# Side-chain changes in a minibinder against a Deinococcus mRNA interferase

The target was an mRNA interferase from Deinococcus.

Target sequence: MRRGEVWDIRYPLVARENSEPYGHGPVVIISSDRFNESAIRTVLIAVLTSNLRLERAPGNVLLIADSGNGLASDSVLNVSQLLVVDKARLVSRRGAIDEVSLELLDRGLKLVLALI

Starting minibinder sequence: MPYTEEEREQAFSLIDQLMEKNPIITNKAIQKVMKENGGGKLTSKSLQKLKKLAERLLEEEKQ

Predicted starting complex, target first:
């Protein structure tokens, strides 16, 4: 498990009374490789959605589906939906996002978390 | 590494300005240019292409 990898994950991620099914598709690992390689049982992920209107939200990243990332359709990486999940919920690896998308993700996270 | 921190920041500081104004157009344009110019890798060449794209889009917004 490495930062920027695209993984299938077991849903639901969070039990909510009024939540829509969100991304019955994959997630992106955002925790550092040092954390992911440790004995810590969890990773931090960001949710992917096929609702492309969410690319309007500040910090979100459009991902064009390709063989490298393993996405079936173009998706938005939602930096406003950051979750802690058990590593055991990550089912299979689809691929990884490219370097430009990693840079945009870093800048989006800094914006959302006020680290700029 | 195939690029400097200065090259990276020169391109992405302009992109930050564009993202604040029009994130949809900026996201699509960046992804297209980067896929066409290095498959999404950051190099001095691809960063120069990205910087030129950002300069053009910023100039178009002034009209």
């Amino acid at each position: 498990m490495r930062r920027g990898e695209v993984w299938d994950i077991r849903y639901p991620l969070v039990a909510r009374e009024n939540s829509e099914p969100y991304g019955h598709g994959p997630v992106v690992i955002i925790s550092s490789d040092r954390f992911n390689e440790s004995a810590i049982r969890t990773v931090l992920i960001a949710v992917l959605t096929s609702n492309l209107r969410l690319e309007r939200a500040p910090g979100n990243v459009l991902l064009i589906a390709d063989s490298g990332n393993g996405l079936a359709s173009d998706s938005v990486l939602n930096v406003s939906q950051l979750l802690v999940v058990d590593k055991a919920r990550l089912v299979s690896r689809r691929g990884a996002i490219d370097e430009v998308s990693l840079e945009l993700l870093d800048r989006g996270l800094k914006l959302v978390l006020a680290l700029i | 590494m195939p690029y400097t921190e200065e090259e990276r920041e020169q391109a992405f500081s302009l992109i930050d300005q564009l993202m604040e104004k029009n994130p949809i157009i900026t996201n699509k344009a960046i992804q297209k240019v980067m896929k066409e110019n290095g498959g999404g890798k950051l190099t001095s060449k691809s960063l120069q292409k990205l910087k030129k794209l950002a300069e053009r889009l910023l100039e178009e917004e002034k009209q």

All structures and binding outcomes here were predicted by computer, with designs compared by a modelled interface score, and none was measured.

## 1. L42A

The starting design served as the first reference. Its loop residue L42 lay against target E99 and V100 and made a backbone hydrogen bond to E99. With alanine there, the design came out behind in the prediction.

The variant could not be placed reliably on the target, so its contacts were unknown. Alanine retains the backbone groups needed for the hydrogen bond, which suggests that the loss lay in leucine's side-chain packing.

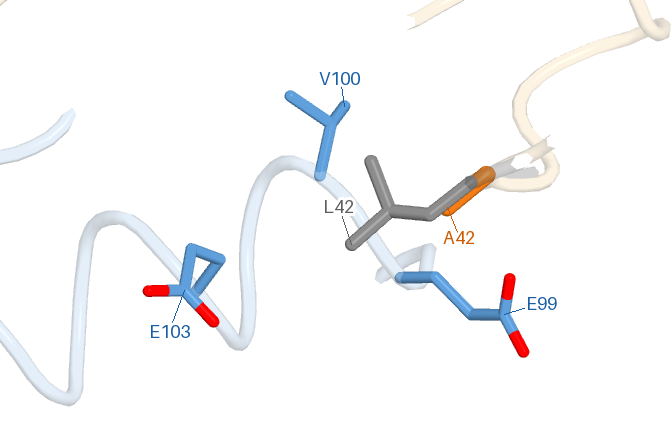
L42A near target E99, V100 and E103, with the variant laid onto the earlier design's pose, the old side chain gray, the new one orange and target residues blue. Dashes in these pictures mark polar contacts in a single prediction; the text counts only contacts that most of the models share.

## 2. F12L

F12, in the binder's first helix, rested against target E103, L104 and R107. Exchanging its ring for leucine was predicted to diminish binding greatly.

No dependable bound structure emerged. Leucine is also hydrophobic, but it probably could not match the reach of a broad, flat ring across L104 and the carbon stems of the charged residues nearby.

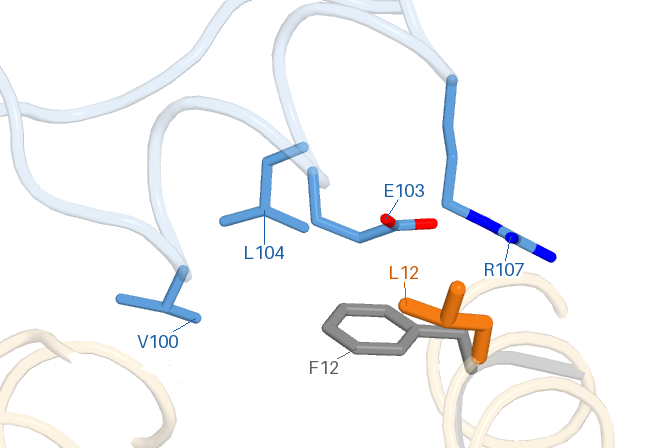
F12L laid onto the earlier design's pose, beside target V100, E103, L104 and R107.

## 3. K41Y

This change put tyrosine in place of the binder's loop residue K41, which only grazed target E99. The variant was far inferior by the score.

Its position on the target was uncertain, and lysine's marginal contact did not explain so large an effect. A positive charge near acidic E99, or an influence on the loop's shape, may have mattered.

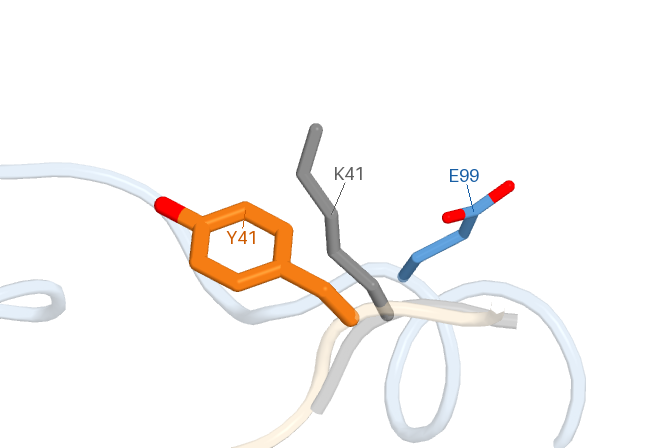
K41Y beside target E99.

## 4. Q31M

In the binder's second helix, Q31 hydrogen-bonded to target S101 and the backbone of L62, while lying against L62 and I64. Methionine in its place was predicted to destabilize the complex.

The prediction offered no trustworthy arrangement to inspect. Methionine is similar to glutamine in size but has no amide, so the likely cost was leaving polar groups on the target without their partner.

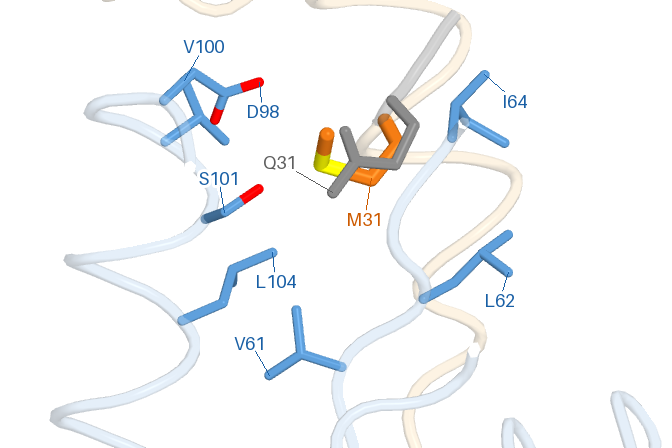
Q31M among target residues including L62, I64 and S101.

## 5. N27Q

Binder N27, a turn earlier on the same helix, touched target L62. Glutamine, which carries the same amide one carbon farther out, was predicted to boost binding greatly, and the N27Q design became the reference.

Q27 hydrogen-bonded to the backbone of target N60 and L62 and nestled against V61 and L62. The added length apparently brought the amide within reach of the main chain. An amide suits exposed backbone because it can both donate and accept hydrogen bonds.

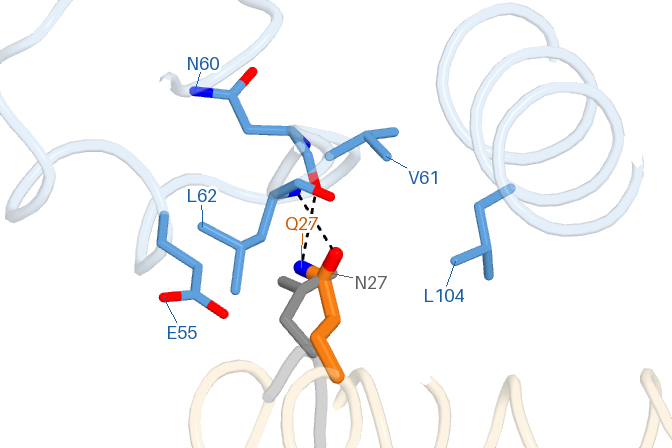
N27Q with target E55, N60, V61, L62 and L104.

## 6. Q27R

Arginine next replaced binder Q27, with its backbone bonds to target N60 and L62 and its packing against V61 and L62. This design came out far behind the new reference in the prediction.

R27 reached a different patch, forming a salt bridge with target D98, a hydrogen bond to S101 and a contact with I64. Meanwhile, binder P23 lost target R56, and binder I24 lost both E55 and R56. Arginine was probably too long for the site that glutamine fitted, and its new partners did not appear to compensate.

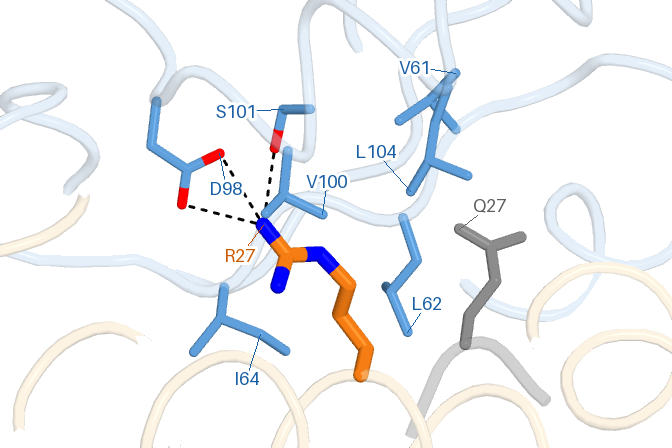
Q27R amid target residues including L62, I64, D98 and S101.

## 7. R8E

R8, in the binder's first helix, leaned on target E103 and formed a salt bridge with it, but also sat near the positive target R107. Reversing its charge with glutamate was predicted to destabilize the complex severely.

No reliable placement was obtained. Repulsion from E103, where there had been attraction, plausibly outweighed any benefit near R107.

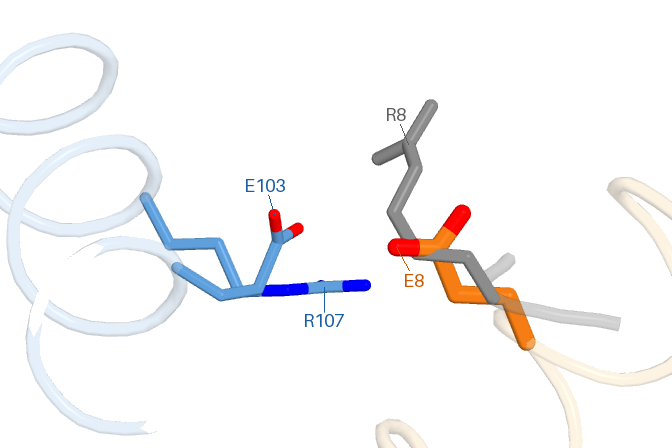
R8E with target E103 and R107.

## 8. L42Y

Tyrosine was tried at binder L42, which contacted target E99 and V100 and bonded to E99 through its own backbone. By the score, the result was much inferior to the reference.

Y42 kept those interactions and added a hydrogen bond to the backbone of E99. Binder Q27 also gained contact with target L104, and binder I30 with target V100. However, binder G40 lost its backbone-to-backbone bonds with target E99 and V100, and binder P23 left target R56. The larger ring may have pushed the loop out of position. Together with L42A, this pointed to a preference for a medium-sized side chain.

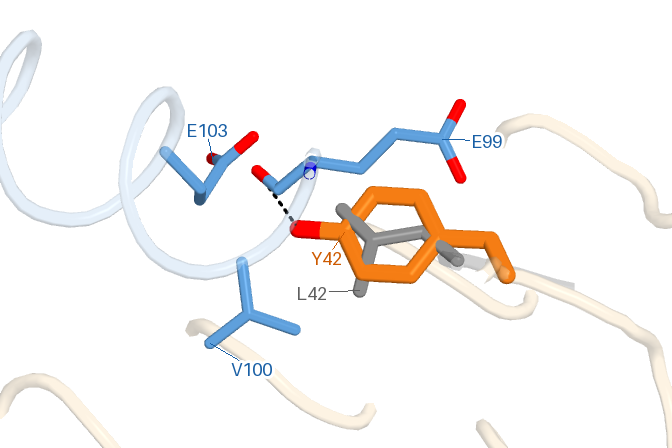
L42Y next to target E99, V100 and E103.

## 9. F12E

In the reference, binder F12 covered target V100, E103, L104 and R107. A change to glutamate left the design far behind in the prediction.

The bound arrangement was too uncertain to read. Although glutamate could in principle pair with R107, it would also put negative charge near E103 and a hydrophobic patch. As with leucine, losing the ring's broad surface was a likely cause.

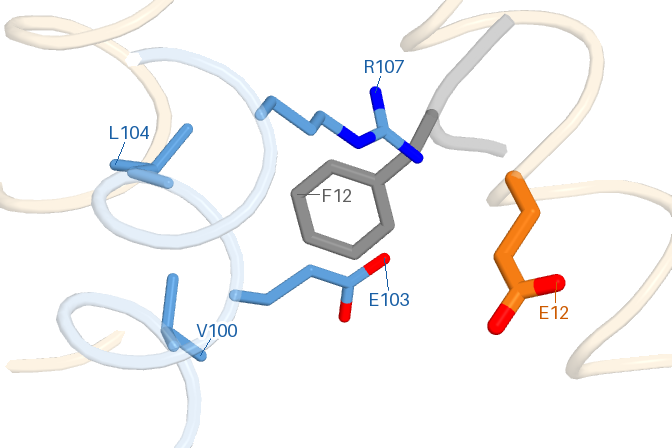
F12E facing target V100, E103, L104 and R107.

## 10. K28R

K28, on the binder's second helix, had no consistent contact with the target. With arginine there, the design was superior by the score, so the reference now carried N27Q/K28R.

R28 formed a salt bridge with target E55 and lay against L62. Elsewhere, binder M34 gained contact with target D98, and L50 in the binder's third helix met target V100. Since the charge was unchanged, the benefit probably came from arginine's longer reach and flat guanidinium group, which pairs well with a carboxylate.

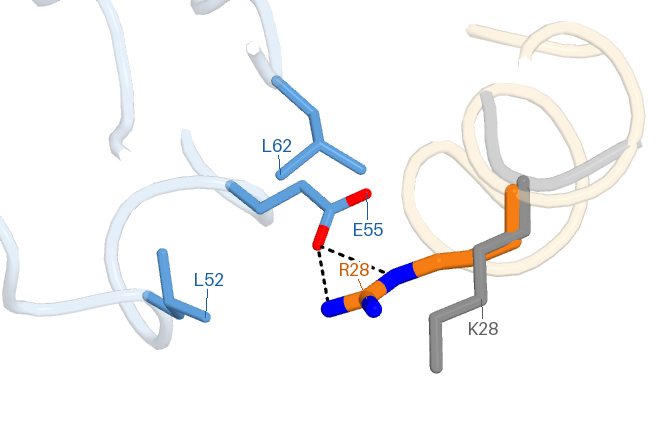
K28R near target L52, E55 and L62.

## 11. I24W

Binder I24 sat against target E55 and R56, near the beginning of the second helix. Enlarging it to tryptophan was predicted to diminish binding sharply.

W24 touched the same residues, but the contacts of binder M34 with target D98 and binder L50 with target V100 disappeared. The bulky ring found no new partner and may have tilted the binder enough to loosen packing farther away.

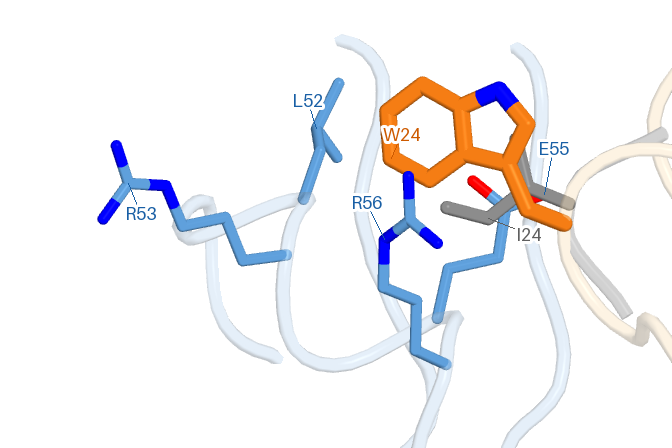
I24W with target L52, R53, E55 and R56.

## 12. Q27R

Arginine was tried at binder position 27 again, now alongside R28. In this reference, Q27 contacted target E55, V61 and L62 and bonded to the backbone of N60 and L62. The variant came out far behind in the prediction.

R27 kept a bond to the N60 backbone and touched target L104, but lost the bond to L62. Binder P23, R28 and M34 also lost their packing against target R56, L62 and D98, respectively. In neither background did arginine reproduce glutamine's backbone bonding, plausibly because its side chain is longer and can only donate hydrogen bonds.

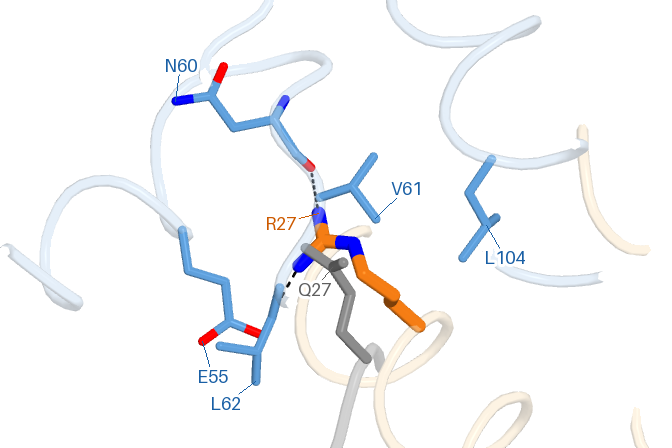
Q27R beside target E55, N60, V61, L62 and L104.

## 13. P23Y

P23, in the binder's second helix, rested on target R56. Substituting tyrosine was predicted to destabilize the complex greatly.

Y23 spread over target P58, G59 and N60 and hydrogen-bonded to the backbone of G59 and N60. As with I24W, though, binder M34 and L50 lost target D98 and V100, respectively. A large ring at this end of the helix may have disturbed the overall fit, and proline's rigidity may also have been useful.

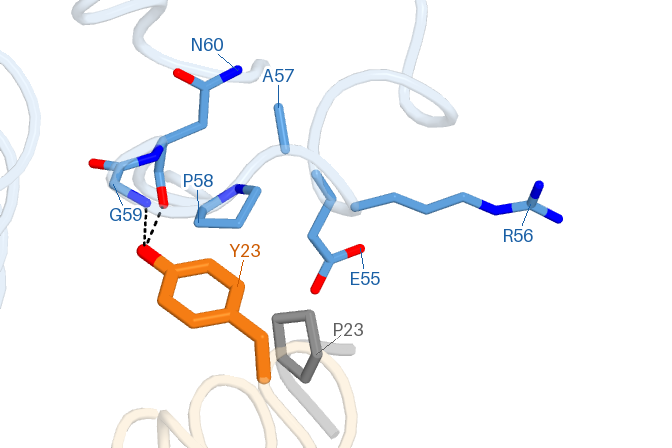
P23Y along the target stretch from E55 to N60.

## 14. G40F

The binder's loop residue G40 made backbone-to-backbone hydrogen bonds with target E99 and V100. Phenylalanine at this position proved far inferior by the score.

F40 touched V100, but the backbone bonds were gone and the binder shifted. Binder R8 gained a salt bridge with target E99, while binder M19 and P23 met target R107 and L111, respectively. Target R107 lost its salt bridge with binder E9 and its packing with binder D16, and P23 left target R56. Having no side chain probably let glycine bring the loop close to the target's main chain.

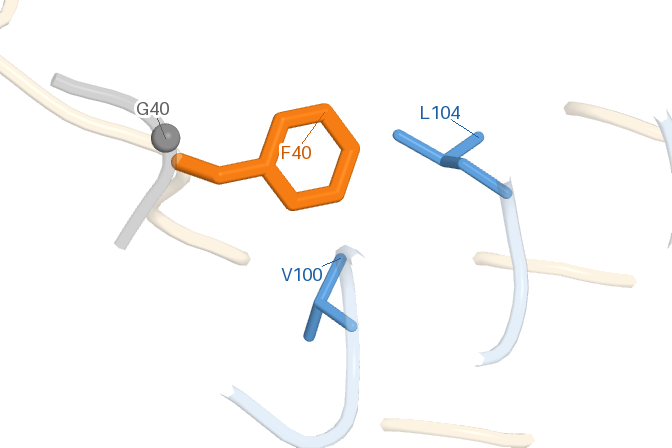
G40F near target V100 and L104, with the old binder laid onto the new pose.

## 15. I30Y

I30, on the binder's second helix, made only glancing contact with target V100 and L104 in the reference. The prediction for tyrosine was greatly diminished binding.

Y30 packed against both residues, so the contacts did not explain the result. One possibility is that the space suited a compact aliphatic group better than a long ring with a polar tip.

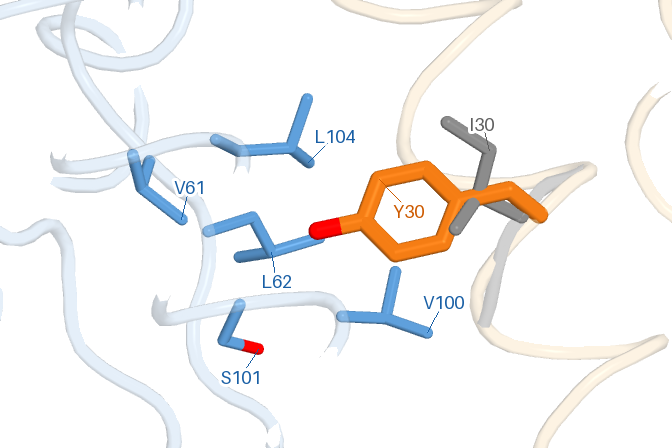
I30Y with target V61, L62, V100, S101 and L104.

## 16. L42P

Proline replaced binder L42, which still lay against target E99 and V100 and made its backbone bond to E99. The design fell far behind the reference in the prediction.

P42 preserved the packing but lost the hydrogen bond. Binder G40 also lost its bonds to E99 and V100, and binder M34 left target D98, although binder Y3 gained a hydrogen bond to E99. Proline has no backbone NH and restricts the chain's angles, which likely spoiled both the local bond and the loop's shape.

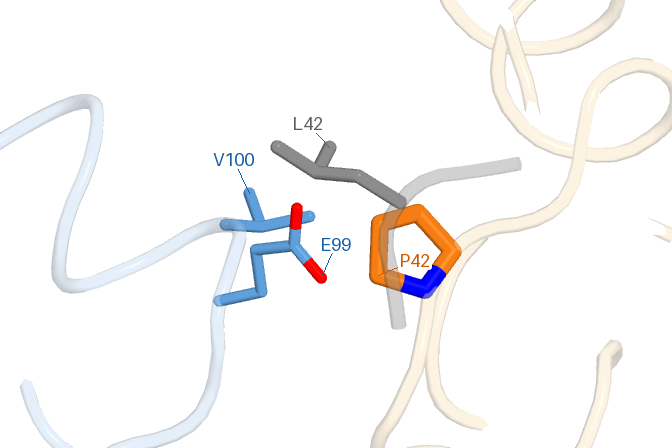
L42P beside target E99 and V100.

## 17. F12M

Flexible, hydrophobic methionine took the place of binder F12, whose ring lay across target E103, L104 and R107. This change was predicted to destabilize the complex substantially.

The variant had no dependable placement. With leucine and glutamate also faring poorly, the simplest inference was that the site favored phenylalanine's size and flat shape, beyond hydrophobicity alone.

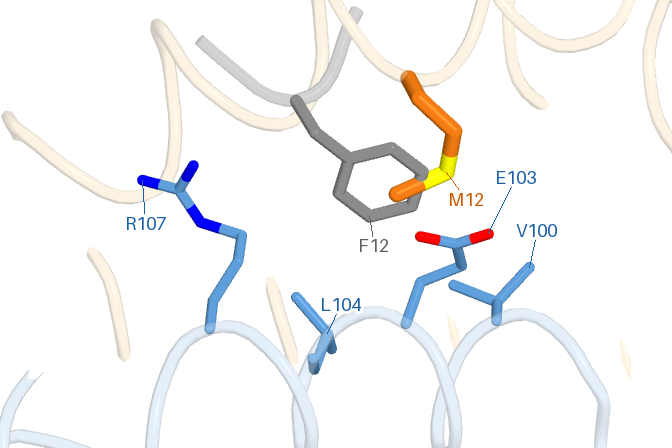
F12M with target V100, E103, L104 and R107.

## 18. G39S

G39, in the binder's loop, only brushed target D98. With serine there, the design came out about level in the prediction, and the change was not kept.

S39 made no persistent contact with the target. This position seemed to have room for a small side chain but nothing to gain from serine.

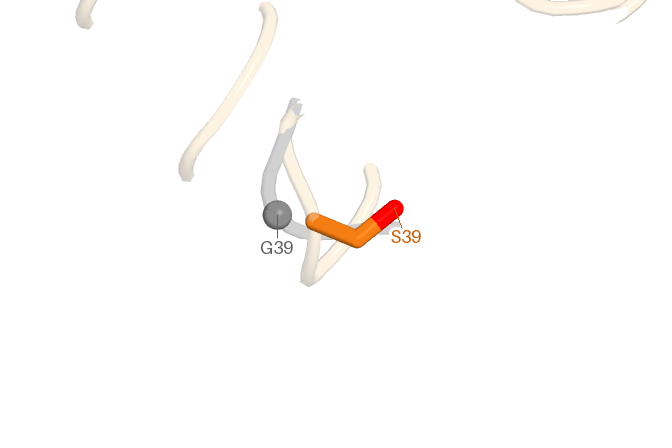
G39S, with no target residue close enough to be drawn.

## The best design and what the target favored

The best design carried N27Q/K28R and came out far ahead of the starting design in the prediction, with a confidently modelled interface.

Final sequence: MPYTEEEREQAFSLIDQLMEKNPIITQRAIQKVMKENGGGKLTSKSLQKLKKLAERLLEEEKQ

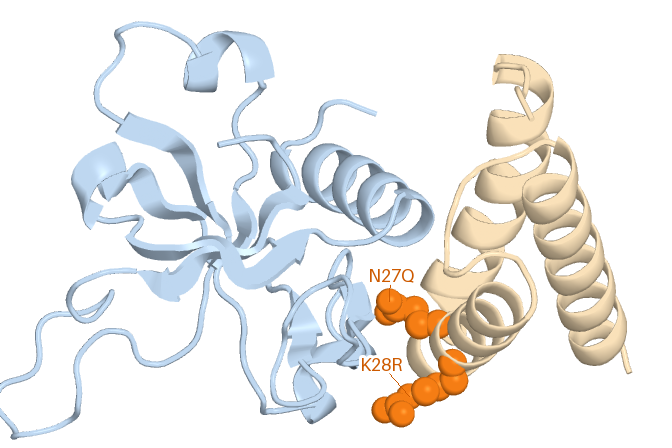
The whole final complex, with the target pale blue, the binder pale orange and the side chains changed by N27Q/K28R as orange spheres.

On the binder's second helix, the predictions favored glutamines at 27 and 31, whose amides met the target backbone around N60 and L62, and arginine at 28 to reach target E55. On the first helix, they favored phenylalanine at 12 over target E103, L104 and R107, and a positive side chain at 8 opposite E103. Binder E9 and D16 paired with R107, and binder M34 and L50 covered target V100, though these positions were never varied. In the loop, the preference was for glycine at 40 and leucine at 42, holding the binder's backbone against target E99 and V100, with lysine retained at 41.

The predictions argued against large rings at binder positions 23, 24, 30 and 40 to 42, arginine at 27, methionine at 31, alanine or proline at 42, a negative charge at 8, and removal of the ring at 12. Several variants gained contacts yet fell behind, often while losing others elsewhere. What the predictions favored was a modest extension of suitable chemistry that left the existing backbone hydrogen bonds intact.